A glycine sits at the centre of this site, the middle one of three in a loop of the target, nucleoid-associated protein E6G12_08755 from an Actinomycetes bacterium. With no side chains, this stretch offers mainly backbone to the binder, an antibody Fv. All structures and binding effects here come from computational prediction, not from experiments.

Target: MSSFDMERLMQQAAQMQDQVQRMQDEAAQETAQSSVGGGLVKVTANGAGDVVAIEISPDAIDPDDPEALADLVLAGVNEALRSARVAVEAKAQQMLGDMGLGGLGLPGLGE

Starting Fv: VH: EVQLVESGGGLVQPGGSLRLSCAASEFTLSGKILSWVRQAPGKGLEWVSVIGGDDSTEYADSVKGRFTISRDSSKNTLYLQMNSLRAEDTAVYYCARLDPREMALYWGQGTLVTVSS VL: DIQMTQPPSPLFASVGDRVTITCRASQSVIYFLAWYQQKPGKAPKLLIYKASNLESGVPSRFSGSGSETEFTLTISSLQPDDFATYYCQQNALVPLTFGQGTKVEIK

Folding the sequences together gives this model.
């Protein structure tokens, strides 16, 4: 095998590694937003599992019942995280298909 | 007591447009969470759209891109602009207020929309 | 989307019967569930909000229970005025989904 053939194979491997890293970075940037009660609480989460924003309408706030607000926020957070995870999985599968790696599945992205 | 009254329903051909109105009496629509819900003849209730107190909007997938919910606070009126109508859009359309403390709907009387050739 | 499932219609009952209607959510809605009554040609009417709270002006024979994914509307002693269709609805998450309805008919 010539040194040219070996170097070409090494360049292809490096290019694939770079593409996989960009895919992982891009997938982690996927966000999803949930809306509770038609906008009383809105939550945004990303593919890394972070809650990045919580918006609370004054109408969601009852000083005599703080547990009601906590429950609205809980519903919003859980849904935003679930939706972000779904969006990450869909993006990762699309990107693997574009690279010809469809069906590999990435650990941790679908959990 | 009924505080919401819908109007603007009628017969329209497929592909046509229609605007529904919902007038509020005895309360102001500004800042309220308002929804449209429809019921096809002999069928169950189907949520269509909601507008939040901040005027943010959400739509059912079946109407997204064709229907637009809006509010005119100066006229104390909620609207549903319906474009590209299909036979499947035939229903009684209800305007409703979502009470944020009860997390429940208070309904208007309904207006019939028929989409037929 | 959260699917809400009710028993098939019709549900046959006699005046005086204890009537129980169940509603199942495909994922937790905590207690953000409402029950509505609808009679032919009329708009739905709120009966129960937040799973178990009786709306003002609704007869005390109506009650609601449950949380998370399983909910029940109970009519302790069915009256002639109670023959109607009953819908559950989750109001936690958009889209705000309804059960398909359960019609209570005279036996």
């Amino acid at each position: 095998m010539s040194s040219f053939d070996m170097e070409r194979l090494m360049q292809q491997a490096a290019q694939m590694q770079d593409q996989v890293q960009r895919m992982q970075d891009e997938a982690a940037q996927e966000t999803a937003q949930s809306s509770v009660g038609g906008g009383l609480v809105k939550v945004t989460a990303n593919g890394a599992g972070d809650v990045v924003a919580i918006e609370i309408s004054p109408d969601a706030i009852d000083p005599d019942d703080p547990e009601a607000l906590a429950d609205l926020v809980l519903a919003g957070v859980n849904e935003a995280l679930r939706s972000a995870r779904v969006a990450v999985e869909a993006k990762a599968q699309q990107m693997l298909g574009d690279m010809g790696l469809g069906g590999l599945g990435l650990p941790g992205l679908g959990e | 007591e009924v505080q919401l009254v819908e109007s603007g329903g009628g017969l329209v051909q497929p592909g046509g447009s229609l605007r529904l109105s919902c007038a509020a009496s005895e309360f102001t629509l500004s800042g309220k969470i308002l929804s449209w819900v429809r019921q096809a003849p002999g069928k169950g209730l189907e949520w269509v759209s909601v507008i939040g107190g901040d005027d943010s909007t959400e739509y059912a997938d079946s109407v997204k891109g064709r229907f637009t919910i809006s509010r005119d606070s100066s006229k104390n009126t909620l609207y549903l602009q319906m474009n590209s109508l299909r036979a499947e859009d035939t229903a009684v359309y209800y305007c409703a207020r979502l009470d944020p403390r009860e997390m429940a709907l208070y309904w208007g009387q309904g207006t019939l929309v028929t989409v037929s050739s | 989307d959260i699917q809400m499932t009710q028993p098939p219609s019709p549900l046959f009952a006699s005046v005086g019967d204890r009537v129980t209607i169940t509603c199942r959510a495909s994922q937790s809605v905590i207690y953000f569930l409402a029950w509505y009554q609808q009679k032919p040609g009329k708009a739905p009417k709120l009966l129960i909000y937040k799973a178990s709270n009786l709306e003002s002006g609704v007869p005390s024979r109506f009650s609601g229970s449950g949380s998370e994914t399983e909910f029940t509307l109970t009519i302790s002693s069915l009256q002639p005025d109670d023959f109607a269709t009953y819908y559950c609805q989750q109001n936690a998450l958009v889209p705000l989904t309804f059960g398909q309805g359960t019609k209570v008919e005279i036996k």

Binder residues carry HC (heavy chain) or LC (light chain), and residues without a prefix belong to the target. Numbering is sequential along each chain. Each mutant is built on and compared with the reference, the best design so far.

At the start, the heavy chain covers G37, G38, L40 and K42 and reaches D62 and L72. The light chain lies along the helix bearing D71, L72, A75 and E79, and pairs backbone to backbone with S35 and G37.

## Mutant 1

With LC Q27->V and LC F32->N, the predicted interaction loses much of the reference's strength. LC Q27 hydrogen-bonds to E79, and LC F32 rests against D71 and L72. Valine cannot make that bond, and asparagine offers little nonpolar surface. The mutant has no reliable placement, so these explanations are inferences.

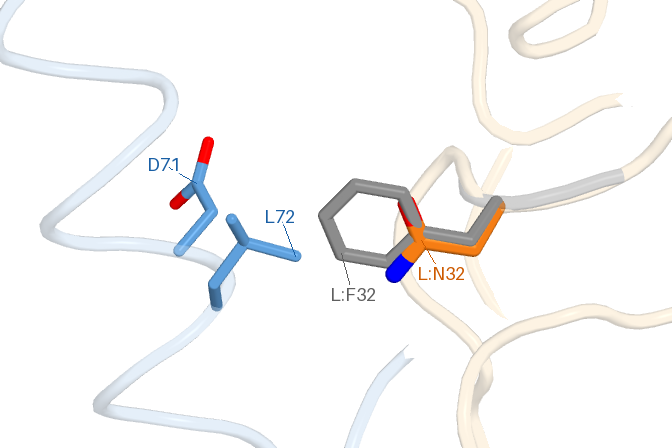
LC F32->N overlaid on the reference pose near D71 and L72, with the old side chain gray, the new one orange and target residues blue. Dashes in these pictures mark polar contacts in a single prediction; the discussion ignores those that don't recur across predictions.

## Mutant 2

The binder carrying HC G52->D and LC K50->F is computed to bind less favorably than the reference. The original residues only graze G38 and A68, respectively, and the mutant's position is uncertain. Aspartate may crowd the glycine loop, while phenylalanine removes a positive charge facing an acidic target.

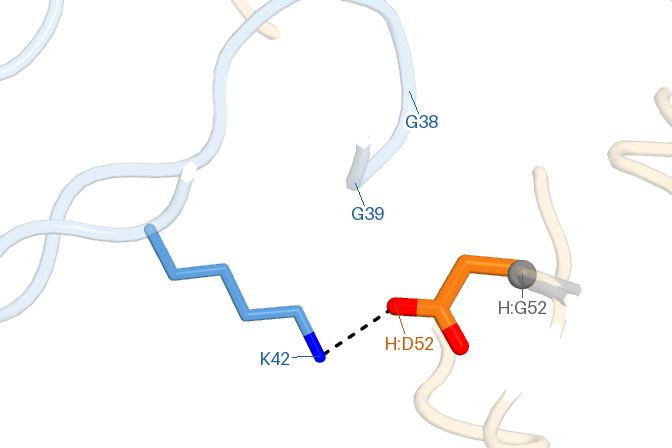
HC G52->D with G38, G39 and K42.

## Mutant 3

LC I30->L, LC F32->Y, LC A92->Y and LC L93->Q together are strongly unfavorable for predicted binding. In the reference, LC I30 meets L74 and A75, LC F32 meets D71 and L72, LC L93 leans on E79, and LC A92 bonds to the G37 backbone. No dependable complex emerges. Added bulk and polarity along the helix could be responsible, but no replacement can be singled out.

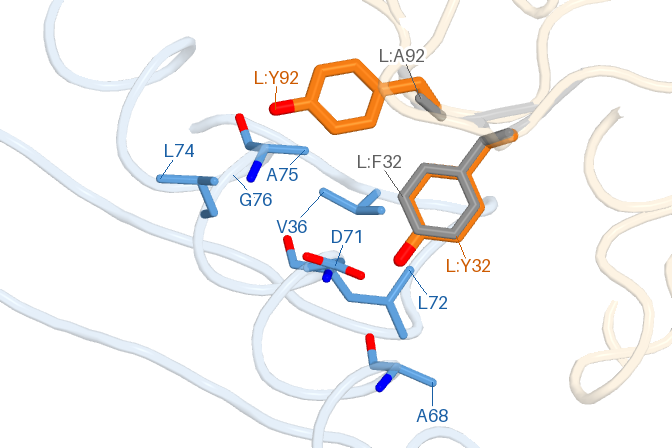
LC F32->Y and LC A92->Y overlaid on the reference pose, near V36, D71, L72 and A75.

## Mutant 4

Following HC D54->G and HC L98->I, predicted binding is reduced. Glycine gives up the salt bridge from HC D54 to K42, and isoleucine moves the branch point of a side chain lying against G37. Either could matter, as the mutant's docking is unresolved.

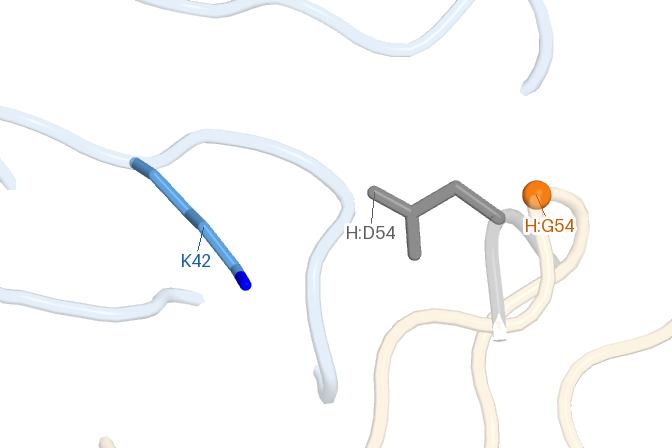
HC D54->G with K42.

## Mutant 5

The pair HC I33->S and HC G52->A improves predicted binding. HC S33 trades isoleucine's packing on L40 for a hydrogen bond to the G38 backbone, while HC A52 touches G39. A small hydroxyl side chain plausibly suits such exposed backbone, though the gain belongs to the pair. LC V94 also settles against S35, and HC D54 now lies near the like-charged E55. This mutant becomes the reference.

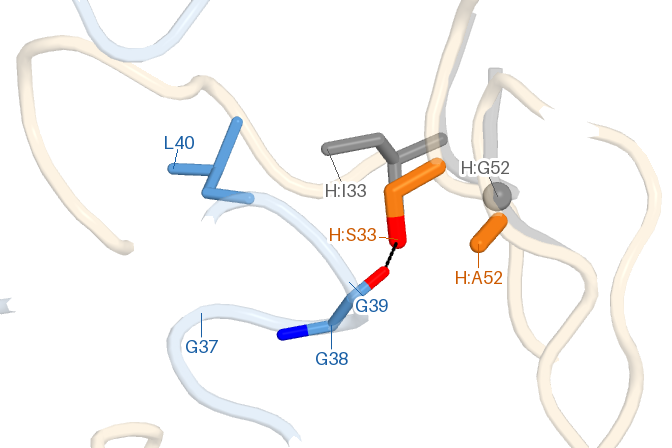
HC I33->S and HC G52->A with G37, G38, G39 and L40.

## Mutant 6

With HC D54->W, HC P100->W, HC R101->L and LC A92->D, the modelled interaction weakens sharply. The salt bridges from HC D54 to K42 and from HC R101 to D62 can no longer form. Tryptophan replaces a compact proline against L40 and D59, and a charge arrives where LC A92 bonds to G37. With no credible pose, the causes stay entangled.

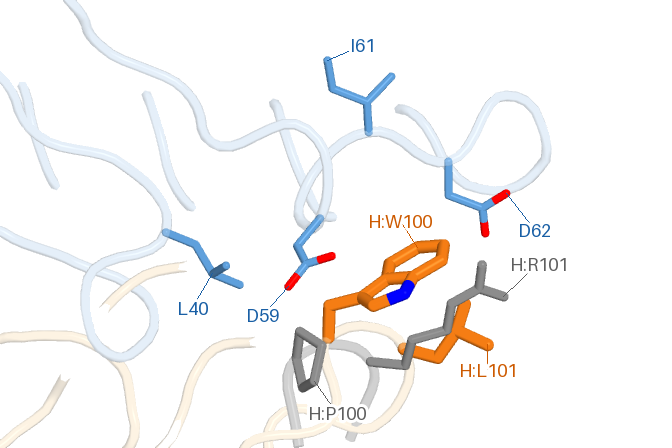
HC P100->W and HC R101->L with L40, D59, I61 and D62.

## Mutant 7

Carrying LC Q27->N and LC Y31->E, the binder is computed to bind less well than the reference. Neither new residue holds a lasting contact. The shorter amide loses the hydrogen bond to E79, and glutamate loses both tyrosine's bond to D71 and its packing there. Repulsion from this acidic helix probably adds to the cost.

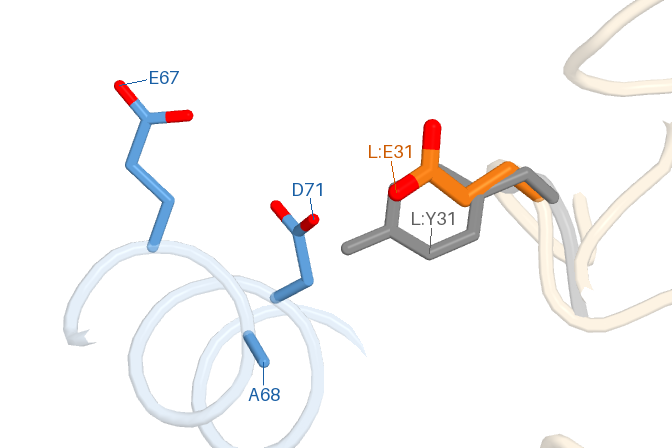
LC Y31->E with E67, A68 and D71.

## Mutant 8

HC P100->M with LC F32->P is highly unfavorable in the prediction. Methionine replaces a rigid ring against L40 and D59, while proline removes the aromatic cover over D71 and L72. Both could also reshape their loops, and the model cannot place the mutant with confidence.

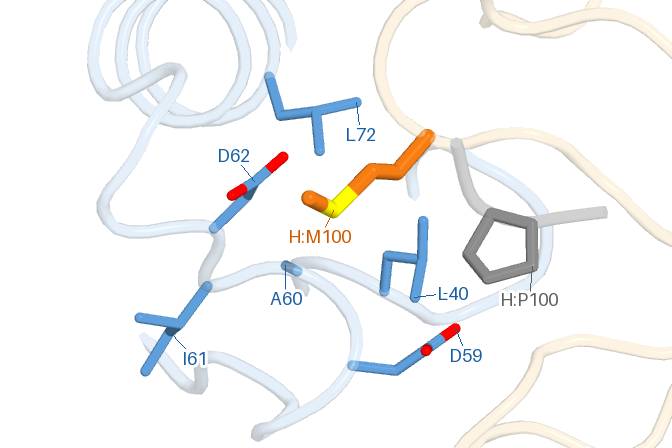
HC P100->M with L40, D59, D62 and nearby target residues.

## Mutant 9

Following HC D54->Y alone, predicted binding is enhanced. Aspartate paired with K42 but sat close to E55, whereas tyrosine lies against P58. HC E58 takes over the K42 salt bridge, LC K50 forms one with D65, and HC S33 reaches L40. HC S56 loses its bond to K42, and HC L98 and HC P100 leave G37 and L40, respectively. The likely benefit is ring packing and less repulsion, with K42 still paired. This is the new reference.

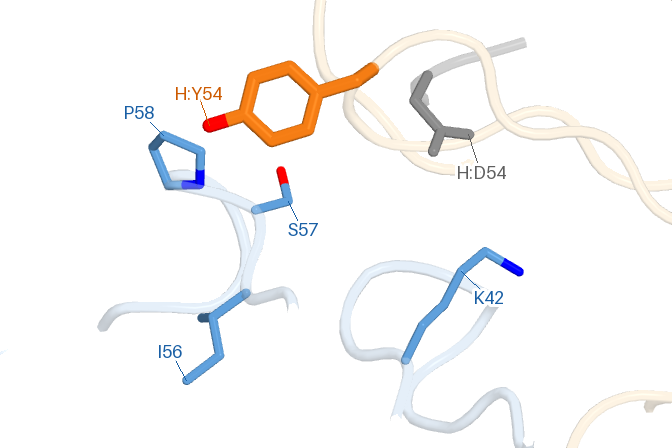
HC D54->Y with K42, I56, S57 and P58.

## Mutant 10

Combining HC G31->D and LC A92->L strengthens the modelled binding. LC L92 keeps the backbone bond to G37 and extends to A75, a natural partner for a nonpolar side chain. HC D31 only skims L40, S57 and D59, as glycine did. The contacts point to leucine, although it is not tested alone. Both replacements carry forward.

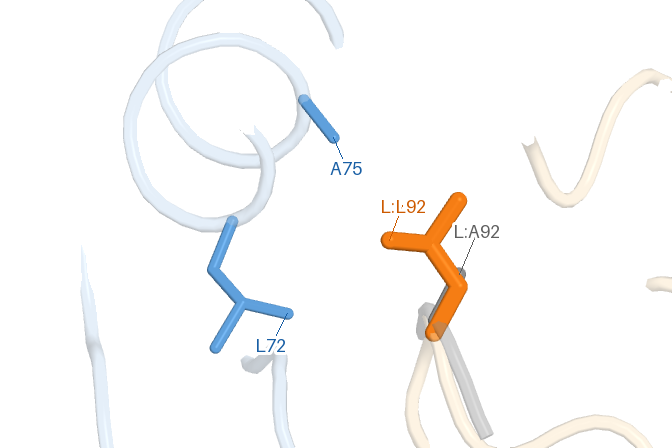
LC A92->L with L72 and A75.

## Mutant 11

With HC E58->D and LC N91->T, the predicted interaction keeps about the strength of the reference. The shorter acid still hydrogen-bonds to S35 and pairs with K42, and threonine remains marginal to G37 and G38. LC L96 gains contact with G38 as HC K32 loses D59, perhaps an even trade. The reference stands.

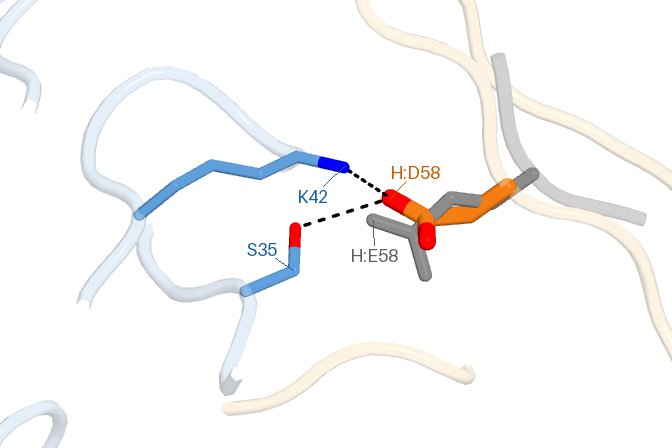
HC E58->D with S35 and K42.

## Mutant 12

The binder with HC S33->V and HC M103->L is computed to bind less favorably than the reference. Valine keeps L40 but has no hydroxyl for the G38 backbone, and leucine keeps L72 but misses G37. HC K32 also leaves D59. New contacts from HC S56 to K42 and HC L98 to L40 apparently cannot offset the looser hold on the glycine loop.

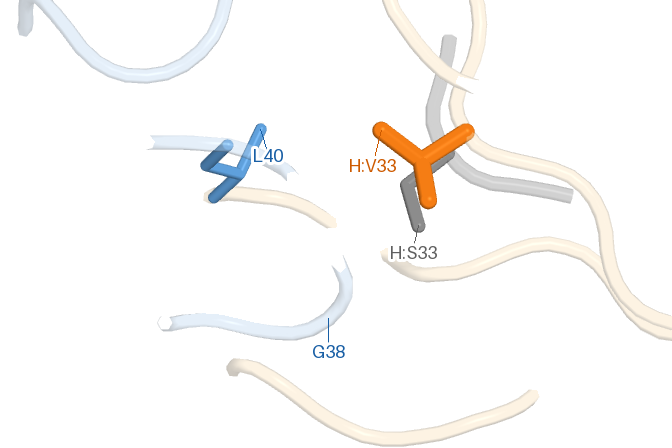
HC S33->V with G38 and L40.

## Mutant 13

HC P100->K with HC M103->I is unfavorable for predicted binding. Lysine stays against D59 and adds a hydrogen bond to the I61 backbone, and HC L98 gains L40. Isoleucine, however, loses both G37 and L72 and merely brushes L40. That lost packing seems the likelier cost, though proline's rigidity may matter too.

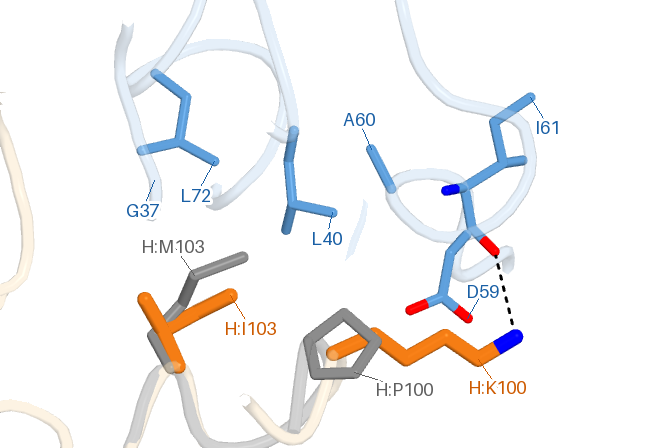
HC P100->K and HC M103->I with G37, L40, D59, I61 and L72.

## Mutant 14

Following HC S33->K, HC Y54->I, HC R101->Y and LC I30->L, predicted binding is greatly reduced. A long, charged lysine replaces the serine at G38, and the salt bridge from HC R101 to D62 is forfeited. These are the likelier causes, since HC Y54 now only grazes I56 and P58, and LC I30 only grazes D71. No trustworthy pose is available to check this.

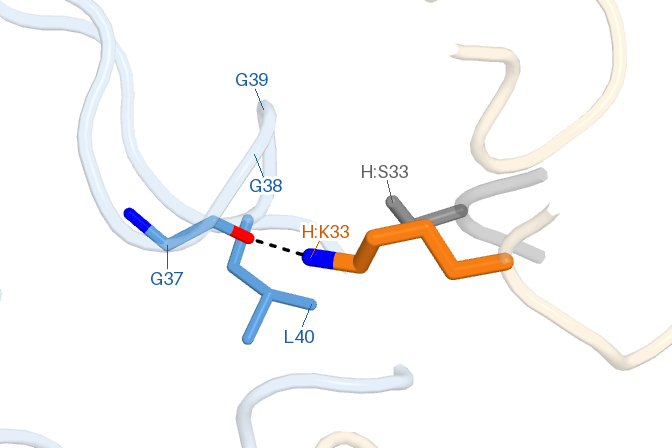
HC S33->K with G37, G38, G39 and L40.

## Mutant 15

HC T57->V leaves predicted binding essentially unmoved. Neither threonine nor the similarly shaped valine keeps in touch with the target, so the hydroxyl appears dispensable. The reference retains threonine.

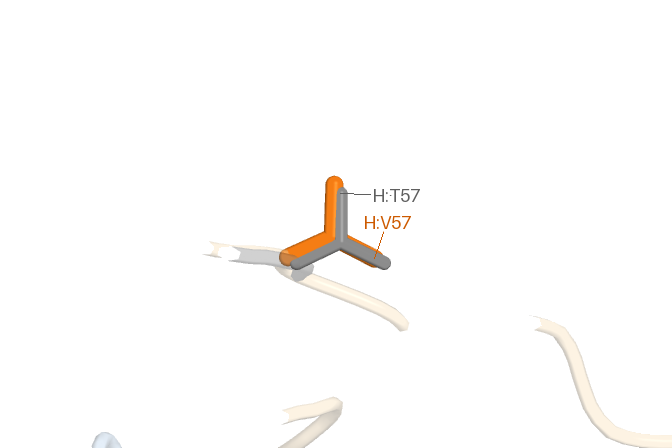
HC T57->V, with no target residue close enough to be drawn.

## Mutant 16

With HC A52->G, HC E58->D, HC M103->Y and LC N91->T, the modelled interaction gains strength over the reference. HC Y103 spans G37 and L72, as methionine did. HC G52 gives up packing on G39, but HC G53 now bonds to that residue backbone to backbone, and HC Y54 bonds to the I56 backbone. Removing the methyl may let this loop approach more closely.

HC D58 keeps S35 and K42, LC T91 stays peripheral, and LC L96 again meets G38. Because HC D58 and LC T91 were neutral together in mutant 11, the other two replacements probably drive the gain. All four enter the reference.

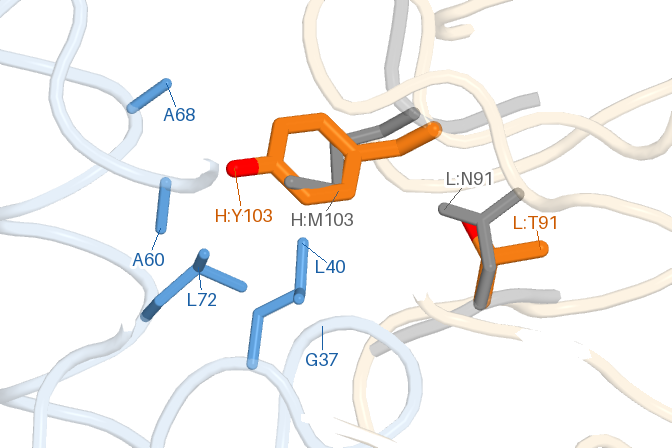
HC M103->Y and LC N91->T with G37, L40, A60, A68 and L72.

## Mutant 17

Computationally, the binder carrying HC S33->Q and HC T57->W compares unfavorably with the reference. Glutamine keeps the G38 hydrogen bond and touches L40, but no longer packs against G38. HC W57 bonds through its backbone to K42, and HC V50, HC Y54 and HC P100 gain G38, P58 and L40, respectively. Yet HC G53 loses its bond to G39 and HC Y103 leaves G37, suggesting that the added bulk pushes the glycine loop away.

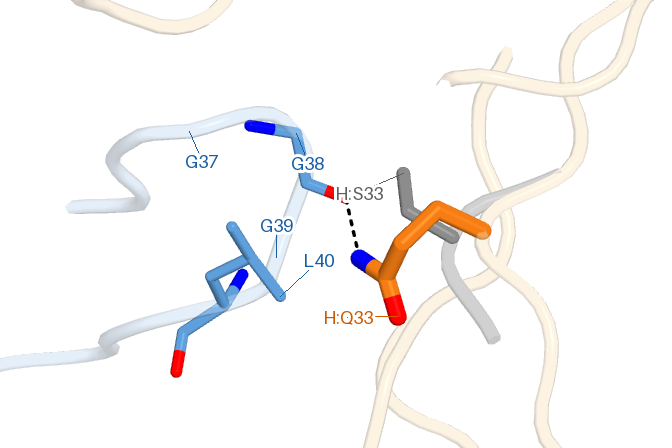
HC S33->Q with G37, G38, G39 and L40.

## Mutant 18

HC S33->I and HC Y103->M, both returns to starting residues, are unfavorable for predicted binding. Each now rests only on L40, giving up G38 in the first case and G37 and L72 in the second. The bonds from HC G53 to G39 and HC Y54 to I56 vanish, and LC Y31 stops packing against D71. HC V50, HC Y54 and HC P100 gain the same packing as in mutant 17, which again seems a poor exchange for backbone bonds.

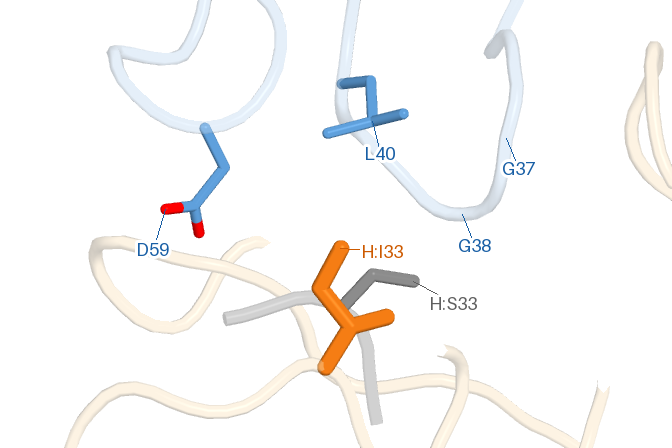
HC S33->I with G37, G38, L40 and D59.

## What the target favors

The best design is mutant 16, with a confidently modelled interface and predicted binding far better than the start. It carries HC G31->D, HC I33->S, HC D54->Y, HC E58->D, HC M103->Y, LC N91->T and LC A92->L.

Final Fv: VH: EVQLVESGGGLVQPGGSLRLSCAASEFTLSDKSLSWVRQAPGKGLEWVSVIGGYDSTDYADSVKGRFTISRDSSKNTLYLQMNSLRAEDTAVYYCARLDPREYALYWGQGTLVTVSS VL: DIQMTQPPSPLFASVGDRVTITCRASQSVIYFLAWYQQKPGKAPKLLIYKASNLESGVPSRFSGSGSETEFTLTISSLQPDDFATYYCQQTLLVPLTFGQGTKVEIK

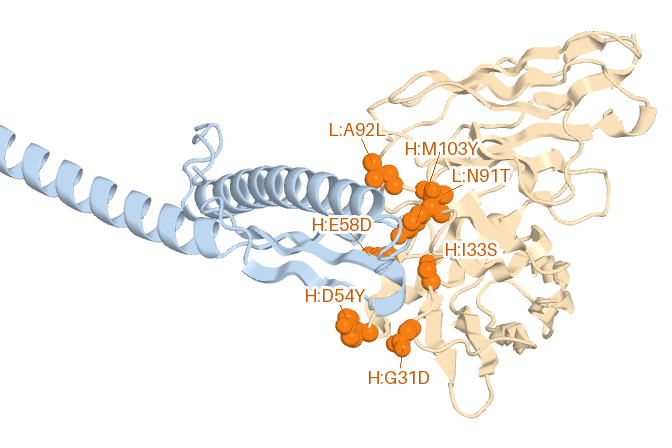
The final complex, with the target pale blue, the binder pale orange and side chains that differ from the start as orange spheres.

The predictions favor a close fit around G37 to G39. That means a small hydrogen-bonding serine at HC 33, glycine or alanine at HC 52, and backbone bonds from HC G53, LC L92 and LC V94 to G39, G37 and S35, respectively. HC 103 does best with a side chain spanning G37 and L72, such as tyrosine.

Along the helix, they favor LC Y31 and LC F32 over D71 and L72, with leucine at LC 92 reaching A75. Tyrosine is preferred at HC 54 near I56 and P58. Complementary charges complete the interface: either acid at HC 58 for K42, HC R101 for D62 and LC K50 for D65.

The predictions disfavor larger residues at HC 33, leucine or isoleucine at HC 103, acids facing D71 or E55, and loss of LC F32, HC P100 or HC R101. Most of these cautions come from combined replacements, so they are less certain for any single position.